# Redesigning a minibinder against a bacterial radical SAM protein

The target is a radical SAM protein from bacteria.

Target sequence: MLDTILHKAMSLRWSLYQKLETDLHELRYFFWETTRLCNLNCIHCGSDCSKDHTVTGLGAEVVIDTFTKIAAAHDPAKIMVVMTGGEPLVRPDLFPILESIGQLGFKMGMVTNGYTLDATMANRLARVGITSIVVSLDGAKADHDWLRNREGSYERATSALRHLVAAGIPIVEAITCVTPRTAEHLEEIYEIVKGTGALYWRVFNIFPIGRAAHNEAVLLTPEQFVGVVKSMELLRARGKKEGMEVNLSEEGFLGWDHESKTRTTPYFCRAGVNIAGLMADGTIAACPNLPAWMGQGNILTDDFNEVWKHRYQIFRDRAWMGKGKCQGCDQFSVCQGNSLHVWDPDKEGPVWCHYDILHPNSGEPRDQ

Starting binder: MDEVELILLELDLLVDFFFDHVKKVELDIDDDLSVYVKQDDDDDDELTVTVRYKGKTRTKIFKRR

This is the structural model for those sequences.
Amino acid sequence: MLDTILHKAMSLRWSLYQKLETDLHELRYFFWETTRLCNLNCIHCGSDCSKDHTVTGLGAEVVIDTFTKIAAAHDPAKIMVVMTGGEPLVRPDLFPILESIGQLGFKMGMVTNGYTLDATMANRLARVGITSIVVSLDGAKADHDWLRNREGSYERATSALRHLVAAGIPIVEAITCVTPRTAEHLEEIYEIVKGTGALYWRVFNIFPIGRAAHNEAVLLTPEQFVGVVKSMELLRARGKKEGMEVNLSEEGFLGWDHESKTRTTPYFCRAGVNIAGLMADGTIAACPNLPAWMGQGNILTDDFNEVWKHRYQIFRDRAWMGKGKCQGCDQFSVCQGNSLHVWDPDKEGPVWCHYDILHPNSGEPRDQ
Amino acid sequence: MDEVELILLELDLLVDFFFDHVKKVELDIDDDLSVYVKQDDDDDDELTVTVRYKGKTRTKIFKRR
């Protein structure tokens, strides 16, 4: 009874916060998909990127004009521009654009596979003003190289993390895509990340959508996911003692019995609320890797600031997600249908419900 | 601690956010629960939070921290 009312109070607080943040919709993160070209052909790639992709990116003038207009309408010092894509570092004119974005006053970050990131590149990224970098590191050598579909990727990723730390970049984070091969080996990965000097580690798993839709080799079972949550609770507690921040990625609401044990802040999908993106084909989006029907416009024909102000309704009122499995769910006020990345329009519902997996019809939390 | 007091303790965690972003909000969450938050019209360092839950009402006044 006391735990039930505590969780109701926490849900009230968090859903009220979510509503107020949504009403404000302050732009805080802007993802720029620099290209869909990539030097790797990963098994799990959400953007389906490759060395041969035909969408190579928007021209520098279009990109710089976009950020110039954003800086005129918003406070750039409050906005982190995150370079993503296939692989940002394969874009030949990246650095002049980064210099322009930095001169406009934006904070800058990057997500990279780290494959070409040597000490010279790490120092160049630091000098241009990158303050936050996320490097993919999916396991020990065999597991990482398997998922990235490239032998030697493990050594390149761990070396990249070390070079970034040595270059003095304030936030160096490893991100791990956990798979059935690594679900029981997260402690080993923790030690690898710690050994690089990175102080931030984030773990996520893949959902049965896109290239991964039927690839059981990369998809966790519900039982494996439960085990991952338990491991993350232990490793996050260990990280607090050892100076490394460990987080389970915010892809779904876990329930209040798990949220604080796995995450620094409770689940809240901020796509279209505090997060926008500019895709390589010009699509104005709410988050990377969302399906085309969720696009809000195109930068070649639309003004981003007008789109931000007047569109994004499906992200700012998620009631439409209250269908199928989510219809009548008593967690919906906080969960709001989980991450948009797990929504299947054909089933009109999520392909994966984190809460149900962790709370299978008993009155007792798992792992009492 | 009674249930209304527990709800107020959770809302206390938003007090800085309320001061920064909310002049007034009024929410009827369900038949049993409503929340009212208002910054004082004359004292912008003072915030009132009122919770009604299952017929019990409690108001707390906060100062900017």
């Amino acid at each position: 009874m006391l735990d039930t009312i505590l969780h109701k109070a926490m849900s009230l607080r968090w859903s009220l916060y979510q509503k107020l943040e949504t009403d404000l919709h302050e732009l805080r993160y802007f993802f720029w998909e620099t290209t869909r070209l990539c030097n790797l052909n990963c098994i799990h790639c959400g953007s389906d990127c490759s060395k041969d992709h035909t969408v190579t990116g928007l021209g520098a003038e279009v990109v710089i004009d976009t950020f110039t207009k954003i800086a005129a309408a918003h406070d750039p010092a409050k906005i982190m521009v995150v370079m993503t894509g296939g692989e940002p570092l394969v874009r030949p004119d990246l650095f002049p654009i980064l210099e322009s974005i930095g001169q406009l006053g934006f904070k800058m970050g990057m997500v990279t596979n780290g494959y070409t990131l040597d000490a010279t590149m790490a120092n160049r990224l630091a000098r241009v003003g990158i303050t936050s970098i996320v490097v993919s590191l999916d396991g020990a050598k065999a597991d990482h190289d398997w998922l990235r579909n490239r032998e030697g990727s493990y050594e390149r990723a761990t070396s990249a993390l070390r070079h970034l730390v040595a270059a003095g970049i304030p936030i160096v984070e490893a991100i791990t895509c956990v798979t059935p091969r690594t679900a029981e080996h997260l402690e080993e990965i923790y030690e690898i990340v710690k050994g690089t000097g990175a102080l931030y580690w984030r773990v996520f798993n893949i959902f049965p959508i896109g290239r991964a839709a039927h690839n059981e080799a990369v998809l966790l079972t519900p039982e494996q996911f439960v085990g991952v949550v338990k491991s993350m609770e232990l490793l996050r507690a260990r990280g607090k003692k050892e100076g490394m921040e460990v987080n389970l990625s915010e892809e779904g609401f876990l329930g209040w019995d798990h949220e604080s044990k796995t995450r620094t802040t409770p689940y809240f999908c901020r796509a279209g609320v505090n997060i926008a993106g500019l895709m390589a084909d010009g699509t104005i989006a709410a988050c990377p890797n969302l399906p085309a029907w969720m696009g809000q416009g195109n930068i070649l024909t639309d003004d981003f600031n007008e789109v931000w102000k007047h569109r994004y309704q499906i992200f700012r009122d998620r009631a439409w997600m209250g269908k199928g499995k989510c219809q009548g769910c008593d967690q919906f006020s906080v969960c709001q249908g989980n991450s948009l990345h797990v929504w299947d329009p054909d089933k009109e519902g999520p392909v994966w419900c984190h809460y149900d997996i962790l709370h299978p019809n008993s009155g007792e939390p798992r792992d009492q | 601690m009674d249930e209304v007091e527990l709800i107020l303790l959770e809302l206390d965690l938003l007090v800085d956010f309320f001061f920064d972003h909310v002049k007034k909000v009024e929410l009827d969450i369900d038949d049993d629960l409503s929340v009212y938050v208002k910054q004082d019209d004359d004292d912008d360092d003072e915030l009132t939070v009122t919770v009604r839950y299952k017929g019990k009402t409690r108001t707390k006044i906060f100062k900017r921290r």

Nothing here was measured: every structure and every effect on binding is a computed prediction.

## Round 1: L to V at position 14

The V14 variant is predicted to bind the target worse than the starting design. L14, on the binder's helix, rests against target R13 and Y17. With valine, the binder has no reliably predicted placement, so there are no new contacts to compare. Valine is shorter and less suited to helices, and either property could matter.

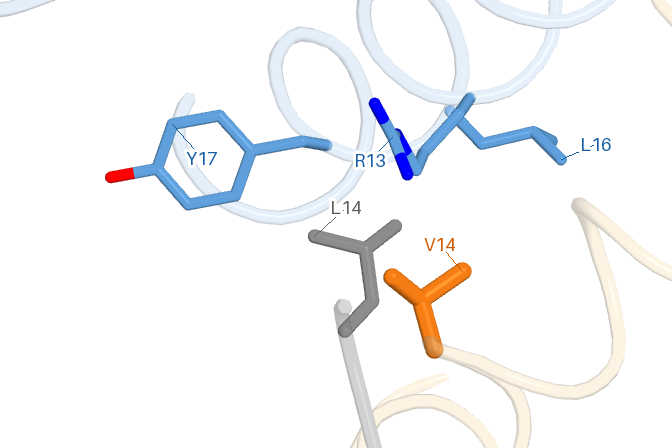
L to V at binder position 14, with the old side chain in gray, the new one in orange, and target R13, L16 and Y17 in blue. Throughout, dashed lines are the polar contacts of just the one model drawn; the description keeps to bonds found in a majority of the models.

## Round 2: F to Y at position 17

After F to Y at position 17, the binder is expected to bind much more tightly. The phenylalanine on its helix touches target Y17, L20, E21 and L24. Tyrosine gives up L24, keeps the others and adds a hydrogen bond to E21. An aromatic ring with a hydroxyl tip seems well matched to this hydrophobic patch with an acidic edge. This variant becomes the running best.

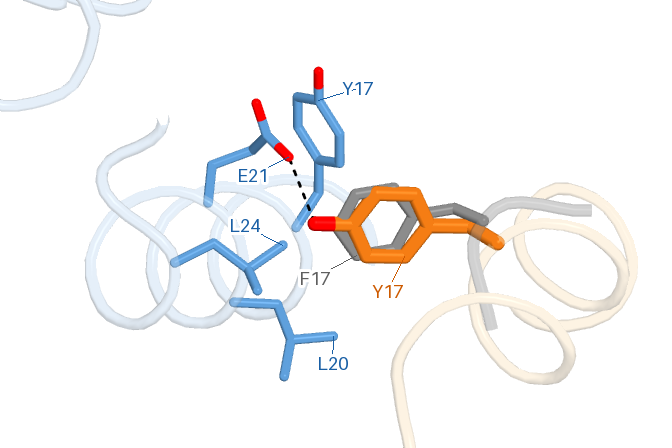
F to Y at binder position 17, with target Y17, L20, E21 and L24.

## Round 3: L to M at position 6

Swap in M for L at position 6 and the binder's predicted strength ends up about level with the running best. Leucine, early in the helix, touches target I5, while flexible methionine also reaches target L6. Both are hydrophobic, and the extra reach apparently adds little. Leucine stays.

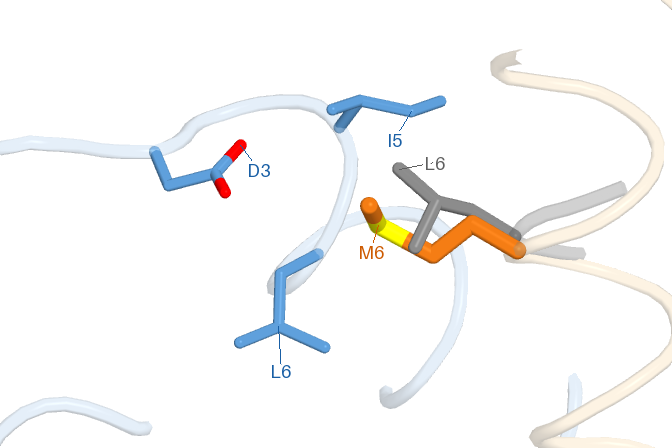
L to M at binder position 6, with target D3, I5 and L6.

## Round 4: L to Q at position 11

The Q11 variant binds far worse in the prediction. L11, on the helix, leans against target R13. Glutamine touches target L12 and R13 and hydrogen bonds to the backbone at A9 and R13, while binder V25 and L27 gain contacts of their own.

Added contacts need not mean a better design. Burying an amide costs it its bonds to water, and a helical target backbone already has hydrogen bond partners, which may explain the loss. The substitution is dropped.

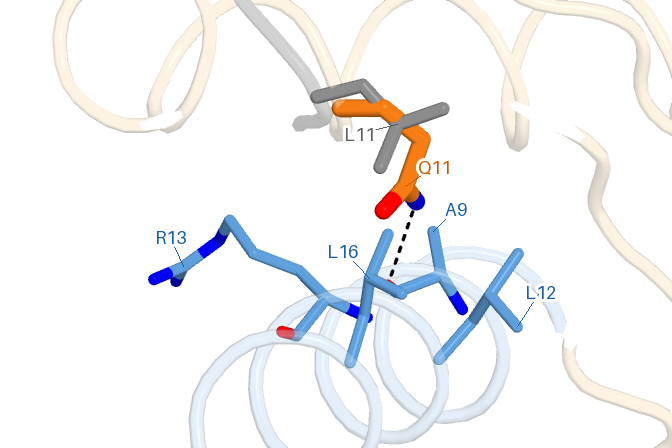
L to Q at binder position 11, with target A9, L12, R13 and L16.

## Round 5: E to A at position 10

After E to A at position 10, the binder is predicted to bind far more loosely. E10 extends from the helix across target A9, M10 and R13, forming a salt bridge with the arginine. Alanine reaches only A9. New contacts from binder V25, L27 and I29 do not compensate, suggesting that this position needs length, a polar partner for R13, or both. Glutamate stays.

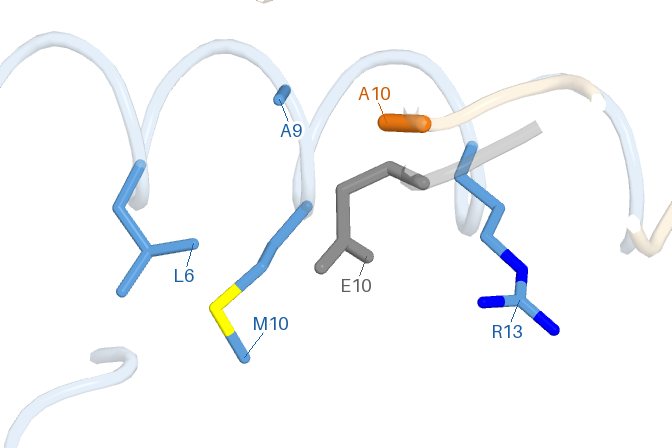
E to A at binder position 10, with target L6, A9, M10 and R13.

## Round 6: Substitutions at positions 3, 6, 10 and 25

Swap in E to R at position 3, L to V at position 6, E to L at position 10 and V to W at position 25, and the result is a much weaker predicted binder. Beforehand, binder E3 and L6 touch target I5, E10 pairs with target R13, and V25, on the first strand, has no consistent contact.

The variant's position on the target is too uncertain to interpret. Leucine cannot make the salt bridge, which is one plausible cause, but the substitutions cannot be judged separately. None is kept.

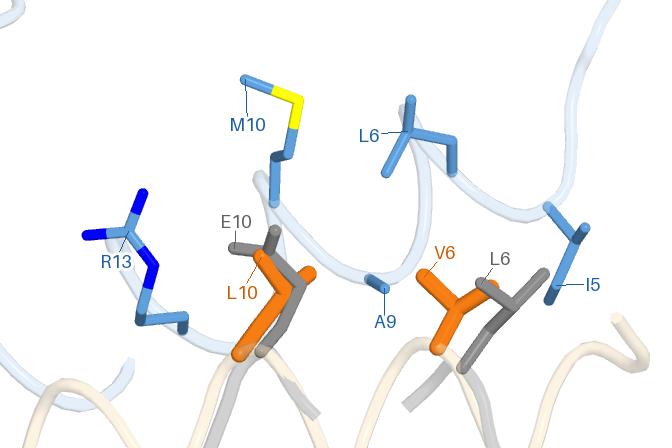
E to L at binder position 10 and L to V at position 6, laid onto the earlier design's pose, with target I5, L6, A9, M10 and R13.

## Round 7: F to Y at position 18

The Y18 variant is predicted to bind worse. Either ring sits on the binder's helix against target L16 and L20, but these leucines offer a hydroxyl no partner, unlike the glutamate in round 2.

The interface also shifts. Binder L27 and I29 gain contacts, including a hydrogen bond from the I29 backbone to target S333. Meanwhile, binder E10, L14 and Y17 lose their packing against target M10, Y17 and E21, respectively. The hydroxyl may unsettle the helix's fit, and phenylalanine stays.

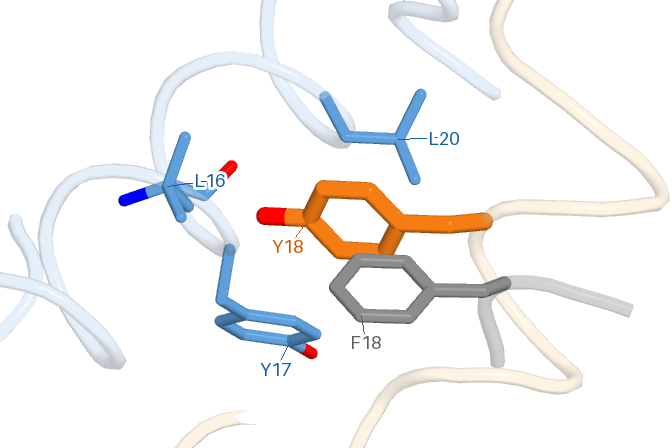
F to Y at binder position 18, with target L16, Y17 and L20.

## Round 8: Substitutions at positions 4, 6, 10 and 28

After V to I at position 4, L to M at position 6, E to Q at position 10 and D to K at position 28, the binder is expected to bind more tightly. Positions 4 and 28 make no lasting target contact before or after, and M6 again adds target L6 to I5. Q10 covers target A9, M10 and R13 as glutamate does, with a hydrogen bond to R13 replacing the salt bridge. Elsewhere, binder V25 gains target L16 and K19, and binder L33 gains target K8.

No single substitution can take the credit, and M6 alone made little difference in round 3. Still, a long, neutral polar side chain appears workable at position 10. All four carry forward in the new running best.

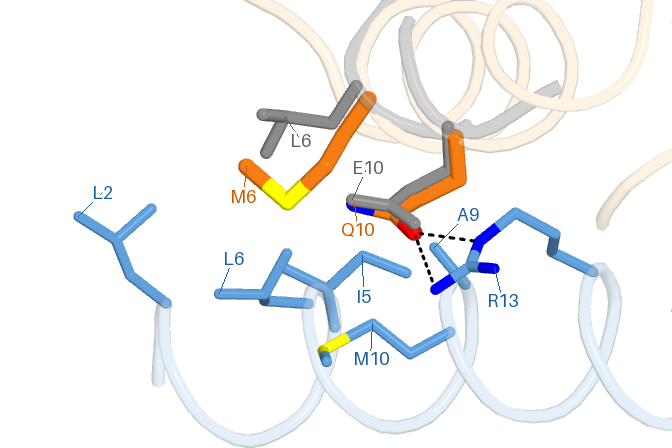
E to Q at binder position 10 and L to M at position 6, with target L2, I5, L6, A9, M10 and R13.

## Round 9: I to V at position 29

Swap in V for I at position 29 and modelled binding stays about the same. Both branched side chains reach target L12 from the first strand, so isoleucine's extra carbon seems dispensable. The running best keeps I29.

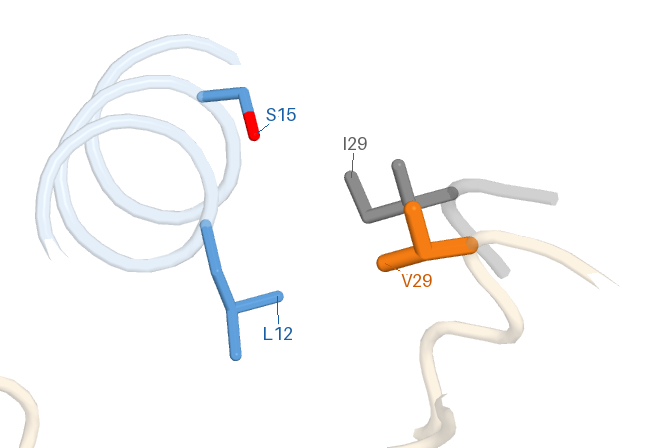
I to V at binder position 29, with target L12 and S15.

## Round 10: L to Y at position 14

The Y14 variant is predicted to bind about as well as the running best. Tyrosine preserves leucine's contacts with target R13 and Y17 and adds W14, while binder Q10 picks up target L6. There appears to be room for a ring, but no clear reward. Leucine stays.

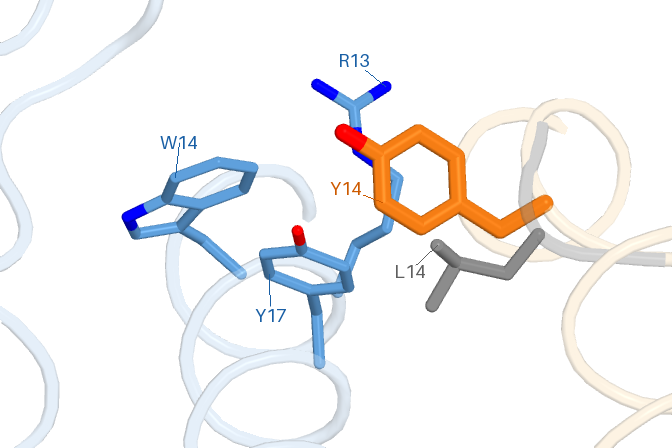
L to Y at binder position 14, with target R13, W14 and Y17.

## Round 11: L to M at position 11

After L to M at position 11, the binder is expected to bind much as before. In the running best, L11 touches target L12, and methionine touches both L12 and R13. Set beside glutamine in round 4, which is similar in size, this suggests that hydrophobic character is what counts here. L11 is retained.

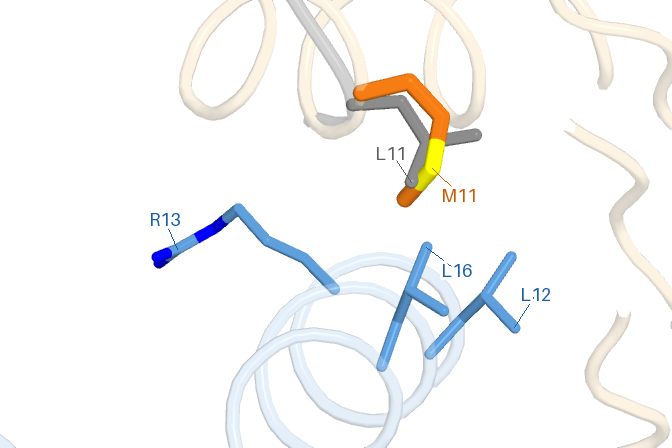
L to M at binder position 11, with target L12, R13 and L16.

## Round 12: L to Y at position 27

Swap in Y for L at position 27 and the binder ends up far stronger in the prediction. Leucine, on the first strand, touches target S15 and L16. Tyrosine keeps these, spreads to L12 and K19, and hydrogen bonds to S15. Binder I29 also gains target S11, while V25 loses K19.

As in round 2, the likely explanation is a ring that covers nonpolar surface while its hydroxyl finds a polar partner. This variant is the new running best.

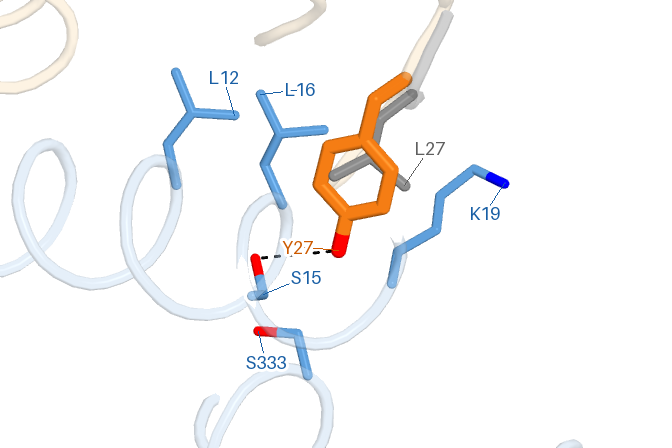
L to Y at binder position 27, with target L12, S15, L16, K19 and S333.

## Round 13: L to K at position 14

The K14 variant is predicted to bind far worse. Lysine loses leucine's contact with target Y17 and keeps only R13, whose positive charge may repel its own. With valine also faring worse and tyrosine holding level, the position seems to need an uncharged side chain large enough to span both residues. Leucine stays.

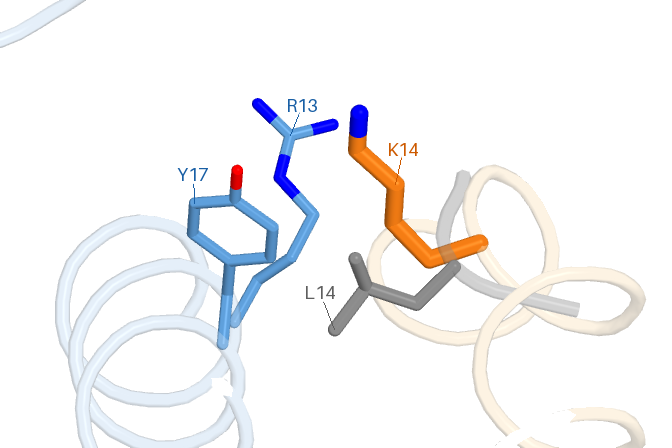
L to K at binder position 14, with target R13 and Y17.

## Round 14: Substitutions at positions 3, 11, 18 and 33

After E to P at position 3, L to V at position 11, F to M at position 18 and L to H at position 33, the binder is expected to bind much more loosely. P3 still touches target I5, but V11 loses target L12 and only grazes R13. M18 keeps target L20 without L16, and H33, on the second strand, lets go of target K8 and L12.

Binder I7, L14 and V25 gain contacts, while Y27 and I29 lose some. Thinner hydrophobic coverage of target L12 and L16 could explain the result, though no one substitution can be blamed. All are discarded.

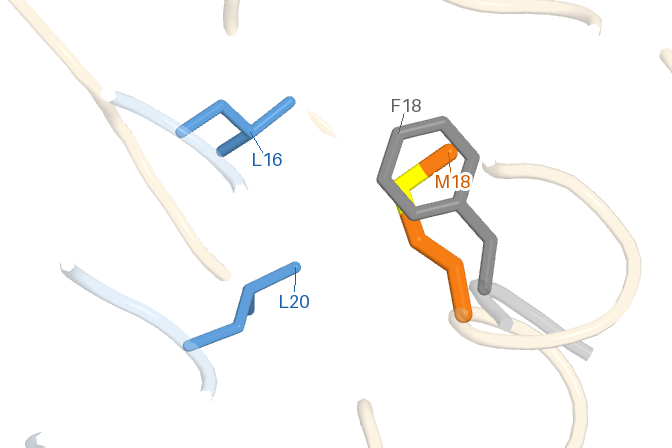
F to M at binder position 18, with target L16 and L20.

## Round 15: Q to K at position 39

Swap in K for Q at position 39 and predicted binding is essentially unchanged. Neither side chain on the second strand makes regular contact with the target, so the added charge probably has little to act on. Glutamine stays.

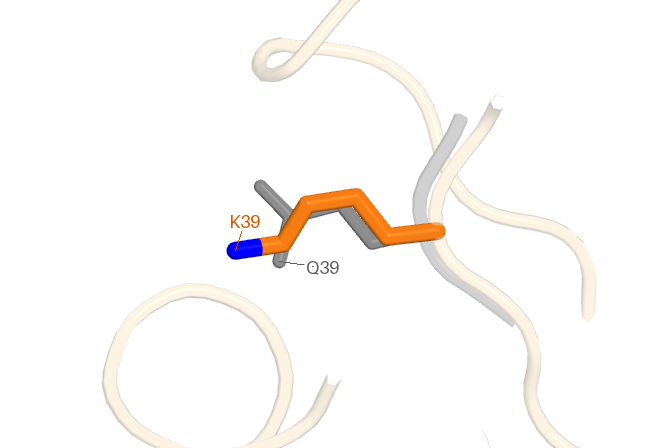
Q to K at binder position 39, with no target residue close enough to be drawn.

## The best design

The best design comes from round 12: MDEIEMILLQLDLLVDYFFDHVKKVEYKIDDDLSVYVKQDDDDDDELTVTVRYKGKTRTKIFKRR

It carries I4, M6, Q10, Y17, Y27 and K28. Its interface is modelled with confidence, and it is predicted to bind far better than the starting design.

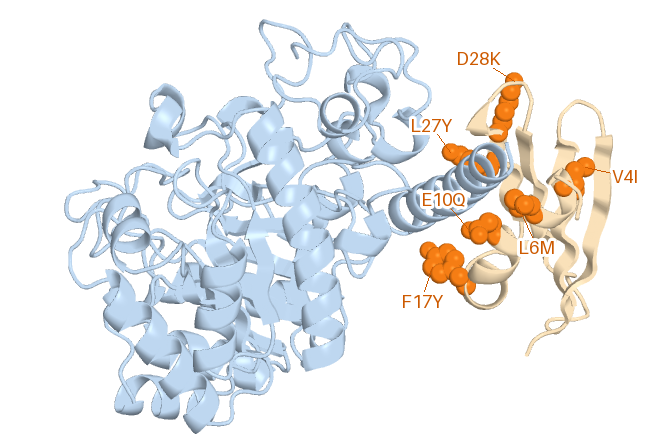
The final complex, with the target in pale blue, the binder in pale orange and the side chains that differ from the start as orange spheres.

## What this target wants

The predictions favor covering the target's helical surface from I5 to L24 with hydrophobic side chains, and placing polar groups where they have partners. The largest gains come from tyrosines at binder positions 17 and 27, which hydrogen bond to target E21 and S15.

On the binder's helix, they favor a long polar residue at position 10 (Q or E) facing target R13, L or M at position 11, L or Y at position 14, and F at position 18 against target L16 and L20. Position 6 accepts L or M, position 29 accepts I or V, and position 39 is indifferent between Q and K. Binder L33 helps cover target K8 and L12, though it is never tested alone.

The predictions argue against trimming position 10 to alanine or position 14 to valine, putting lysine at position 14 beside target R13, and bringing polar groups into the nonpolar sites at positions 11 and 18. Extra contacts alone are a poor guide, since their value appears to depend on a chemical match with the target.